Antibody Fv design against ATP:cob(I)alamin adenosyltransferase

The starting design is an antibody Fv, a pair of heavy and light variable domains, modelled against ATP:cob(I)alamin adenosyltransferase from Pseudomonadota. All structures here, and all gains, losses and ties in binding, are computed estimates rather than measurements.

Target sequence: MRRTVMRRHDIFMLICSAEFAPPDDPLMSETAREGNEVMQLTSRQAQAILDGGEAKANELGLPVVVAVLDAGAHLKAFRRMDGAVLASIDIAIRKATTAALFQANSEAVWEYCKPGAPAQGLQLTNGGLATFGGGIPLRSLDGTVIGALGVSGGAVSQDIEVAQAALGAFENLIR

Starting design: VH: DVQLQESGPGLVKPSQSLSLTCTVTGYTFTILTFMNWIRQFPGNKLEWMGYIIYKGDIYYNPSLKSRISITRDTSKNQFFLQLNSVTTEDTATYYCAIRSNNKEYWGQGTLVTVSA VL: DIVLTQSPTIMSVSPGEKVTLTCSASSSINTRDFYWYQQKPGSSPKVWIYSTSILQSGVPARFSGSGSGTSYSLTISSMEAEDAASYFCLQSEGSTRTFGGGTKLELK

A model of the two together, with the target as the first chain:
Amino acid sequence: MRRTVMRRHDIFMLICSAEFAPPDDPLMSETAREGNEVMQLTSRQAQAILDGGEAKANELGLPVVVAVLDAGAHLKAFRRMDGAVLASIDIAIRKATTAALFQANSEAVWEYCKPGAPAQGLQLTNGGLATFGGGIPLRSLDGTVIGALGVSGGAVSQDIEVAQAALGAFENLIR
Amino acid sequence: DVQLQESGPGLVKPSQSLSLTCTVTGYTFTILTFMNWIRQFPGNKLEWMGYIIYKGDIYYNPSLKSRISITRDTSKNQFFLQLNSVTTEDTATYYCAIRSNNKEYWGQGTLVTVSA
Amino acid sequence: DIVLTQSPTIMSVSPGEKVTLTCSASSSINTRDFYWYQQKPGSSPKVWIYSTSILQSGVPARFSGSGSGTSYSLTISSMEAEDAASYFCLQSEGSTRTFGGGTKLELK
């Protein structure tokens, strides 16, 4: 159970820093890599996310971009389907960035930053946040956020549907 | 297993204050958590009363602003309602609710009757 | 203050019929700030549709939402017995929230 009072900085710093330290050697020992894999999103998991998202997008007849980020919001994996709108490249990444930084679905941030809300204008920070649906944090079995995914290519409701399928592929794999 | 439970007196006399506690289990509050109070009158009309966010900013329904107070204690996973100078028109079922991460969780509601 | 008006107060519908519930606003609302709630007797309200048209998880596909500006609707393509409930619209523009008066949907 977390006792962290609250700022997103406090929550993110507690989660990220408490669980993992990078190895000293850039070529990394097997023990350090094994410790990283306990607390890190793997490339196998990232590819499953891309495959699950693409499969759902194909069912909908909708070309999308799927982006997968690690817990630090760095790009882990990316897929642009043929025919996806070019703007969706950055939008998918921004949705995933938003989900990673706030440890919440990207659309959940809207309530905090919309006109008249407590942090109106927040969406202009952090290099730009996408505060609409299609970004989802990736959680390990203990609830720790280890990455995020983002989907863009259709209507927001379609992006959400694809993102949920991609999340489902990840969840099936970590069981 | 997110659960919200309202607690407090079910009967309050006119001109006194109504005080309720919402206790939340199974959920850890985040910067994006909105802690709401809502009431439902006889006849089913719903009225949003106000919310407090995790960092402490508070927003009230303007119709209640002169007599409402909402506070929270994040260390106990609780938030509180105080409504001053009640009348029989404040008789209602009172709900607490949180909205966080695009989901909304409501308590079961508690009936508060204001009568002499 | 935005006023939400729902009419009729009670609507009776036969199984299988299409249902359209309406909600009118006194001024324009951002579609991202418009919600539908479902409430069954003895239970607290539940978010049913958010952002005008996005179904909450677990809501059957026969439901849909639409609207813009001052005019919003919830549609059930084919009425089922479990859909009998009270439905409330809500707007959350800015930092305040306002519920509509509700429509009780009954099965004939």
């Amino acid at each position: 159970m977390r006792r962290t009072v609250m700022r997103r900085h406090d929550i993110f710093m507690l989660i990220c820093s408490a669980e993992f330290a990078p190895p000293d050697d850039p070529l990394m020992s097997e023990t350090a890599r094994e410790g990283n894999e306990v607390m890190q999103l793997t490339s196998r998991q990232a590819q499953a996310i891309l495959d699950g998202g693409e499969a759902k997008a194909n069912e909908l007849g909708l070309p999308v971009v799927v982006a997968v980020l690690d817990a630090g919001a760095h790009l882990k994996a990316f897929r642009r389907m043929d025919g996806a709108v070019l703007a969706s490249i950055d939008i998918a990444i921004r949705k995933a960035t938003t989900a990673a930084l706030f440890q919440a679905n990207s659309e959940a941030v809207w309530e905090y930053c919309k006109p008249g809300a407590p942090a109106q204008g927040l969406q202009l920070t952090n290099g730009g946040l996408a505060t609409f649906g299609g970004g989802i944090p990736l959680r390990s079995l203990d609830g720790t956020v280890i990455g995020a995914l983002g989907v863009s290519g259709g209507a927001v409701s379609q992006d959400i549907e694809v993102a949920q399928a991609a999340l489902g592929a990840f969840e099936n794999l970590i069981r | 297993d997110v659960q919200l439970q309202e607690s407090g007196p079910g009967l309050v006399k006119p001109s006194q204050s109504l005080s309720l506690t919402c206790t939340v289990t199974g959920y850890t509050f985040t910067i994006l958590t909105f802690m709401n109070w809502i009431r439902q009158f006889p006849g089913n009309k719903l009225e949003w009363m106000g919310y407090i966010i995790y960092k402490g900013d508070i927003y009230y329904n303007p119709s209640l602003k002169s007599r409402i107070s909402i506070t929270r204690d994040t260390s106990k996973n609780q938030f509180f309602l105080q409504l001053n100078s009640v009348t029989t028109e404040d008789t209602a079922t009172y709900y607490c609710a949180i909205r966080s991460n695009n989901k909304e969780y409501w308590g079961q509601g508690t009936l508060v009757t204001v009568s002499a | 203050d935005i006023v939400l008006t729902q009419s009729p107060t009670i609507m009776s519908v036969s199984p299988g019929e299409k249902v359209t519930l309406t909600c009118s606003a006194s001024s324009s609302i951002n579609t991202r700030d418009f919600y539908w709630y479902q409430q069954k007797p003895g239970s607290s309200p539940k978010v049913w549709i958010y952002s005008t048209s996005i179904l909450q998880s677990g809501v059957p596909a026969r439901f849909s939402g639409s609207g813009s500006g001052t005019s919003y609707s919830l549609t059930i393509s084919s009425m089922e017995a479990e859909d009998a409930a009270s439905y409330f619209c809500l707007q959350s523009e800015g930092s305040t929230r306002t519920f509509g008066g509700g429509t009780k949907l009954e099965l004939k």

Numbering runs sequentially along each chain and follows no antibody scheme. The Fv sits mainly on the target helix carrying E107, W110, E111 and Y112, and on its flanking loops. Heavy L32, F34, I53 and Y59 cover a largely nonpolar patch made of target F102, Y112 and P118. In CDR-H3, heavy N101 hydrogen-bonds to the backbone of target N105, and heavy N102 to target E107.

The light side is more polar. Light D33 and S92 engage target K114, light Y35 and R97 engage target E111, and light Y50 hydrogen-bonds to target E107. Light R32 lies against target W110 and F132. This design serves as the first lead.

1. Under heavy K55R, predicted affinity for the target holds steady. This CDR-H2 lysine only grazes target Y112, and arginine does the same. The replacement keeps the positive charge and finds no new partner, which fits a position on the rim of the interface. The starting design remains the current lead.

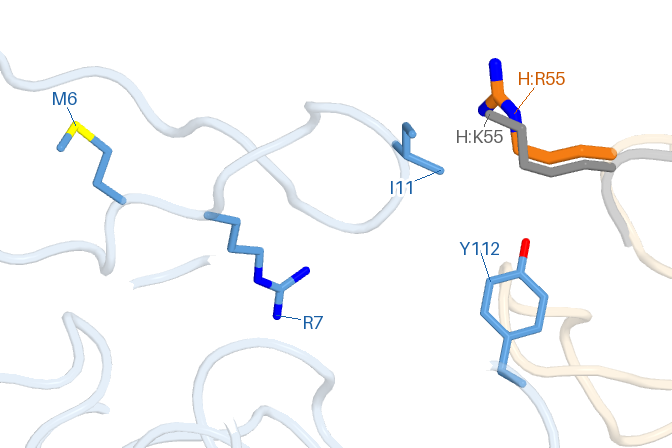
Heavy K55R, with the old side chain in gray, the new one in orange, and target M6, R7, I11 and Y112 in blue. Each close-up shows one of several predicted models, with close polar atoms joined by dashes; the discussion ignores those that don't recur across predictions.

2. The light R32F form of the binder is predicted to grip the target about as tightly. In CDR-L1, arginine rests against target W110 and F132 and hydrogen-bonds to the backbone of target T131. Phenylalanine keeps both aromatic neighbours but cannot make the bond, a loss that ring-to-ring packing may offset. The replacement is not kept.

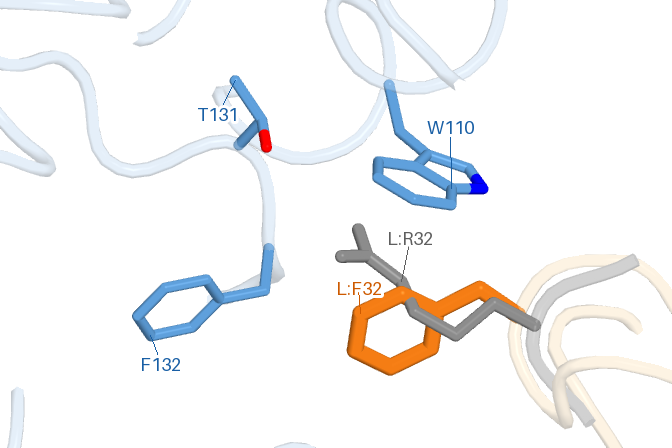
Light R32F beside target W110, T131 and F132.

3. Adding heavy N102W to the binder is expected to make binding weaker. The asparagine touches target E107 and hydrogen-bonds to it, whereas the tryptophan cannot be placed reliably. Its large, rigid ring may be hard to accommodate against the helix, but there are no dependable contacts to confirm this. The current lead stays.

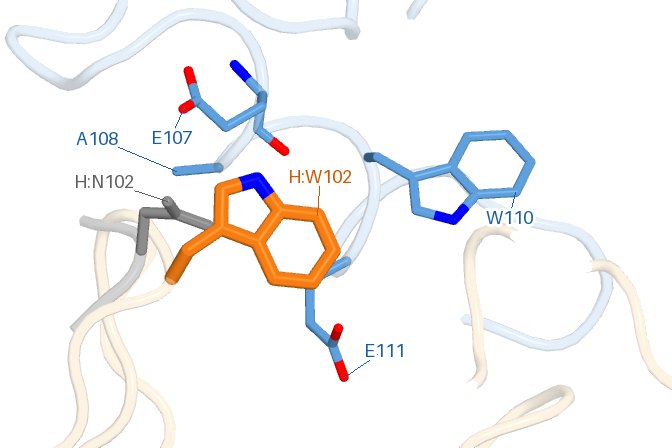
Heavy N102W with target E107, A108, W110 and E111.

4. Heavy N102L is predicted, relative to the current lead, to be beneficial for binding the target. Leucine gives up the hydrogen bond to target E107 but fits against a wider patch, target N105, E107 and A108. Taken with the tryptophan result, this suggests a site suited to a nonpolar side chain of moderate size. The gain comes even though target E111 loses its hydrogen bond with light Y35 and its salt bridge with light R97. This candidate becomes the current lead.

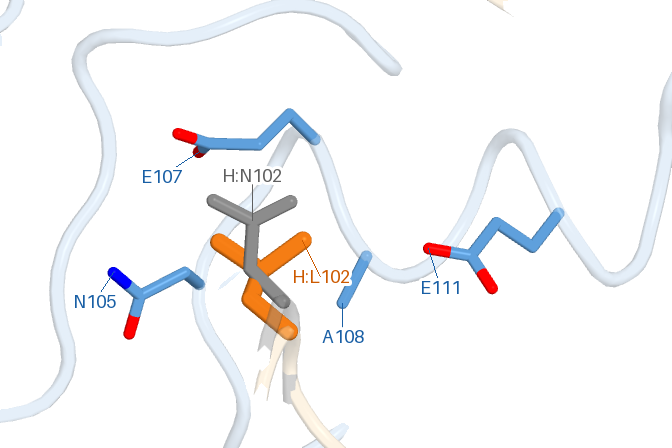
Heavy N102L with target N105, E107, A108 and E111.

5. It would seem that heavy R99S leaves computed affinity for the target lower. In the current lead, this CDR-H3 arginine lies along target E111 and forms a salt bridge with it. Serine, short and uncharged, makes no lasting contact with the target. Light Y35 and R97 regain their bonds to target E111, apparently without making up the loss, and the negative charge of light D33 now sits near that same glutamate. The candidate is dropped.

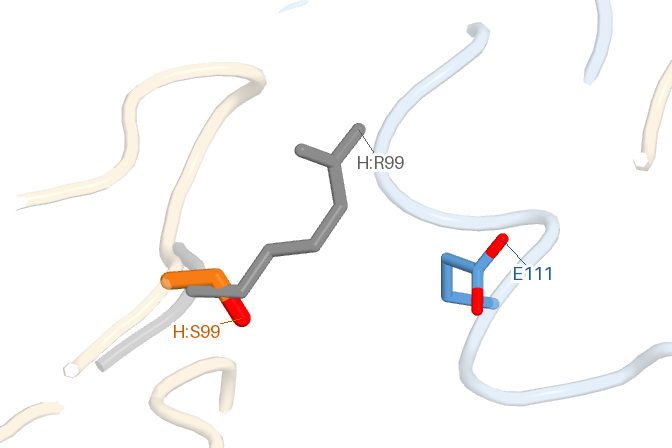
Heavy R99S and target E111.

6. Under heavy R99N, modelled affinity for the target goes down. Asparagine also loses the packing and salt bridge with target E111, and light Y35 and R97 again step in. This time no like-charge contact appears at light D33, so the likelier cause common to both candidates is the loss of arginine's reach and charge. Heavy R99 stays.

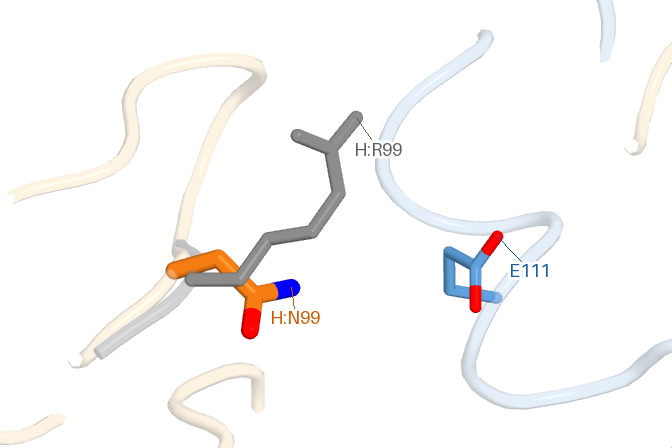
Heavy R99N and target E111.

7. The light Y50R form of the binder is predicted to grip the target more tightly. This framework tyrosine, hydrogen-bonded to target E107 at the start, only brushes it in the current lead. Arginine settles against the glutamate and forms a salt bridge. It plausibly supplies the polar partner that target E107 has lacked since heavy N102L. The candidate becomes the current lead, carrying heavy N102L + light Y50R.

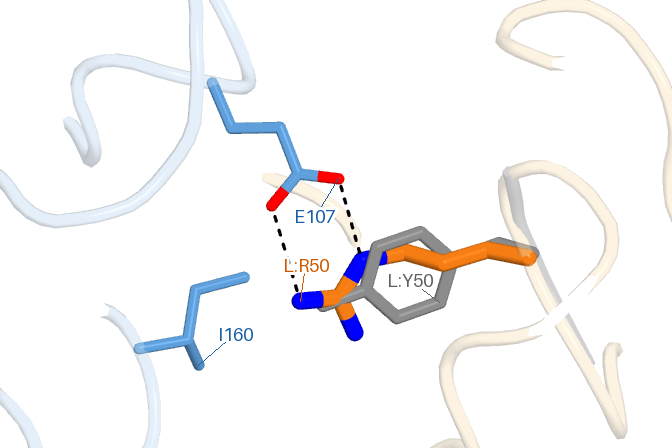
Light Y50R near target E107 and I160, with the earlier binder superimposed on the new pose.

8. Adding light D33Q to the binder should, by prediction, make binding weaker. The CDR-L1 aspartate hydrogen-bonds to target W110 and forms a salt bridge with target K114. Neutral glutamine touches both residues but makes neither bond. Heavy D57 gains contact with target P118, and light R97 no longer sits close to the like charge of target K114, yet the lost bonds appear to matter more. The current lead keeps its aspartate.

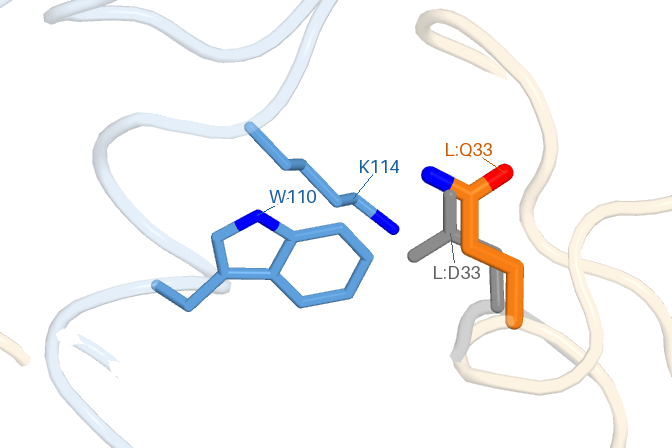
Light D33Q beside target W110 and K114.

9. Light F34M is expected, relative to the current lead, to be neutral for binding the target. Neither phenylalanine nor methionine makes persistent contact with the target. Next door, light D33 trades its hydrogen bond to target W110 for simple packing. That this costs so little hints that the salt bridge is the more important loss in light D33Q. The replacement is not carried forward.

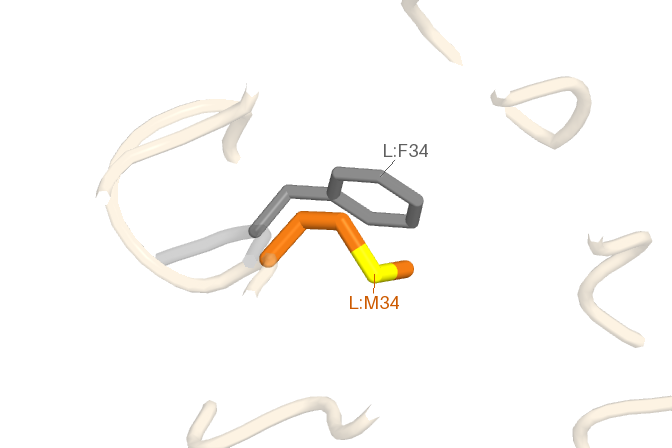
Light F34M, with no target residue near enough to be drawn.

10. It would seem that heavy Y59F leaves predicted affinity for the target about where it was. Both rings rest on target P118 from CDR-H2. Aromatic faces commonly pack well against proline, and the tyrosine hydroxyl appears to add little here. The current lead is unchanged.

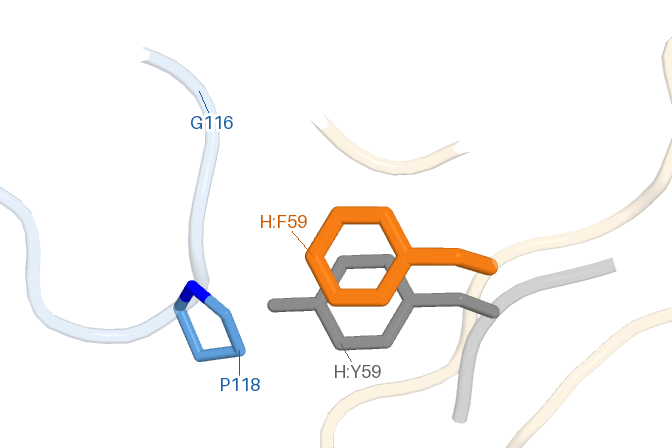
Heavy Y59F with target G116 and P118.

11. Under heavy Y54F, computed affinity for the target stays level. This CDR-H2 position has no consistent target contact with either side chain, so removing the hydroxyl presumably takes nothing from the interface. The tyrosine is retained.

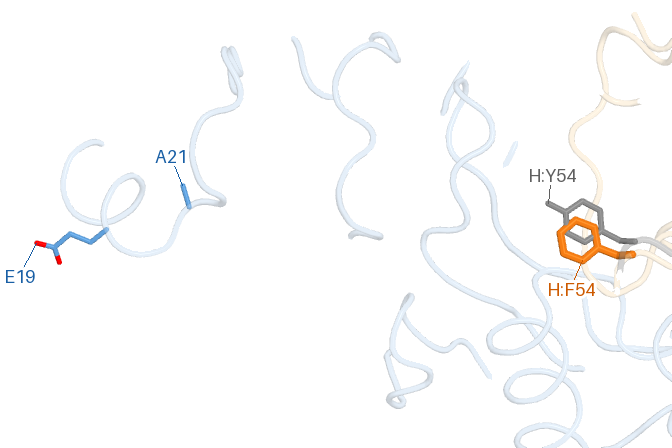
Heavy Y54F with target E19 and A21.

12. The heavy N101E form of the binder is predicted to grip the target far less tightly. In the current lead, asparagine nestles against target A104 and N105 and hydrogen-bonds to both the backbone and the side chain of the latter. Glutamate keeps the contact with target A104 and gains a salt bridge to target R139, but loses target N105 altogether. An amide can both donate and accept hydrogen bonds, while a carboxylate only accepts and is costly to shield from water. Those differences may outweigh both the new bridge and the easing of the like-charge contact between light R97 and target K114. The candidate is dropped.

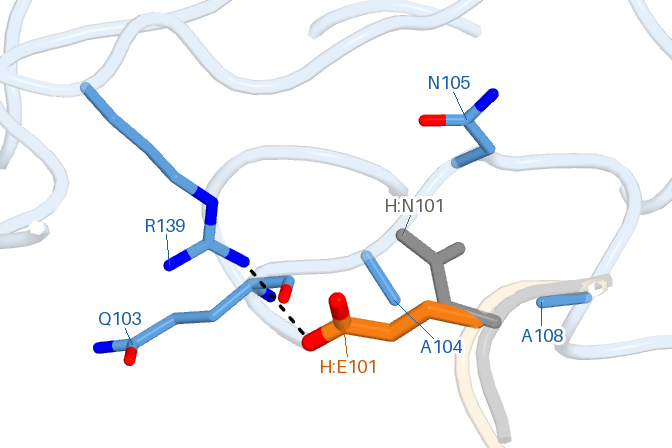
Heavy N101E among target Q103, A104, N105, A108 and R139.

13. Adding light R32L to the binder is expected to make binding weaker. Leucine preserves the contact with target W110 but loses the hydrogen bond to the backbone of target T131. Phenylalanine loses that bond too, without a clear penalty, so the bond alone is an incomplete explanation. A flat group, whether guanidinium or aromatic ring, may suit this surface better than a branched one, although the two replacements are made on different leads. Light R32 stays.

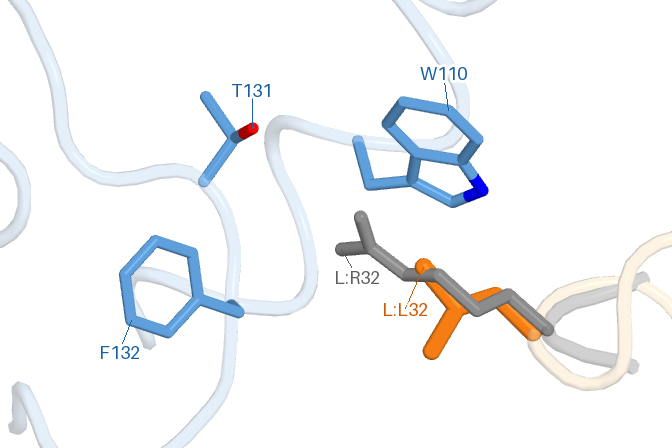
Light R32L beside target W110, T131 and F132.

14. Heavy I53T is predicted, relative to the current lead, to be neutral for binding the target. Isoleucine sits against target Y112 and P118, which the smaller threonine hardly reaches. Changes nearby may compensate: heavy L32 picks up target A108 and V109, heavy D57 meets target P118, and light R97 is no longer close to target K114. The replacement is not adopted.

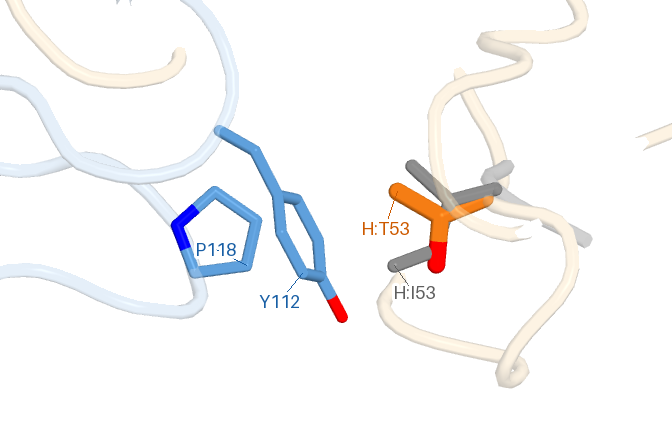
Heavy I53T with target Y112 and P118.

The best design overall is candidate 7, heavy N102L + light Y50R. It is predicted to bind far better than the starting design, and its interface is modelled with moderate confidence.

Final design: VH: DVQLQESGPGLVKPSQSLSLTCTVTGYTFTILTFMNWIRQFPGNKLEWMGYIIYKGDIYYNPSLKSRISITRDTSKNQFFLQLNSVTTEDTATYYCAIRSNLKEYWGQGTLVTVSA VL: DIVLTQSPTIMSVSPGEKVTLTCSASSSINTRDFYWYQQKPGSSPKVWIRSTSILQSGVPARFSGSGSGTSYSLTISSMEAEDAASYFCLQSEGSTRTFGGGTKLELK

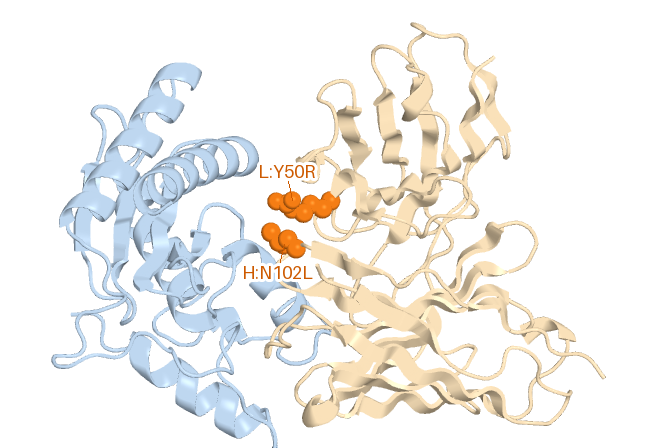
The whole final complex, with the target in pale blue, the binder in pale orange, and heavy N102L + light Y50R as orange spheres.

The predictions favor a binder that meets the charged side chains on and just beyond the target helix with opposite charges: light R50 for target E107, heavy R99 for target E111, and light D33 for target K114. Beside these pairs, they favor a small amide at heavy 101 to hydrogen-bond with target N105, and a medium-sized nonpolar side chain at heavy 102. At light 32, arginine or an aromatic ring appears to suit target W110.

Heavy L32 and F34 cover target Y112, and light S92 hydrogen-bonds to target K114, though none of these is tested by replacement. Heavy 59 accepts tyrosine or phenylalanine over target P118, and heavy 53, 54 and 55 and light 34 tolerate the replacements tried without gaining from them.

The predictions argue against shorter neutral side chains at heavy 99, removing the charge at light 33, tryptophan at heavy 102 and leucine at light 32. Most strongly, they disfavor glutamate at heavy 101, where a new salt bridge appears to be a poor exchange for the hydrogen bonds to target N105.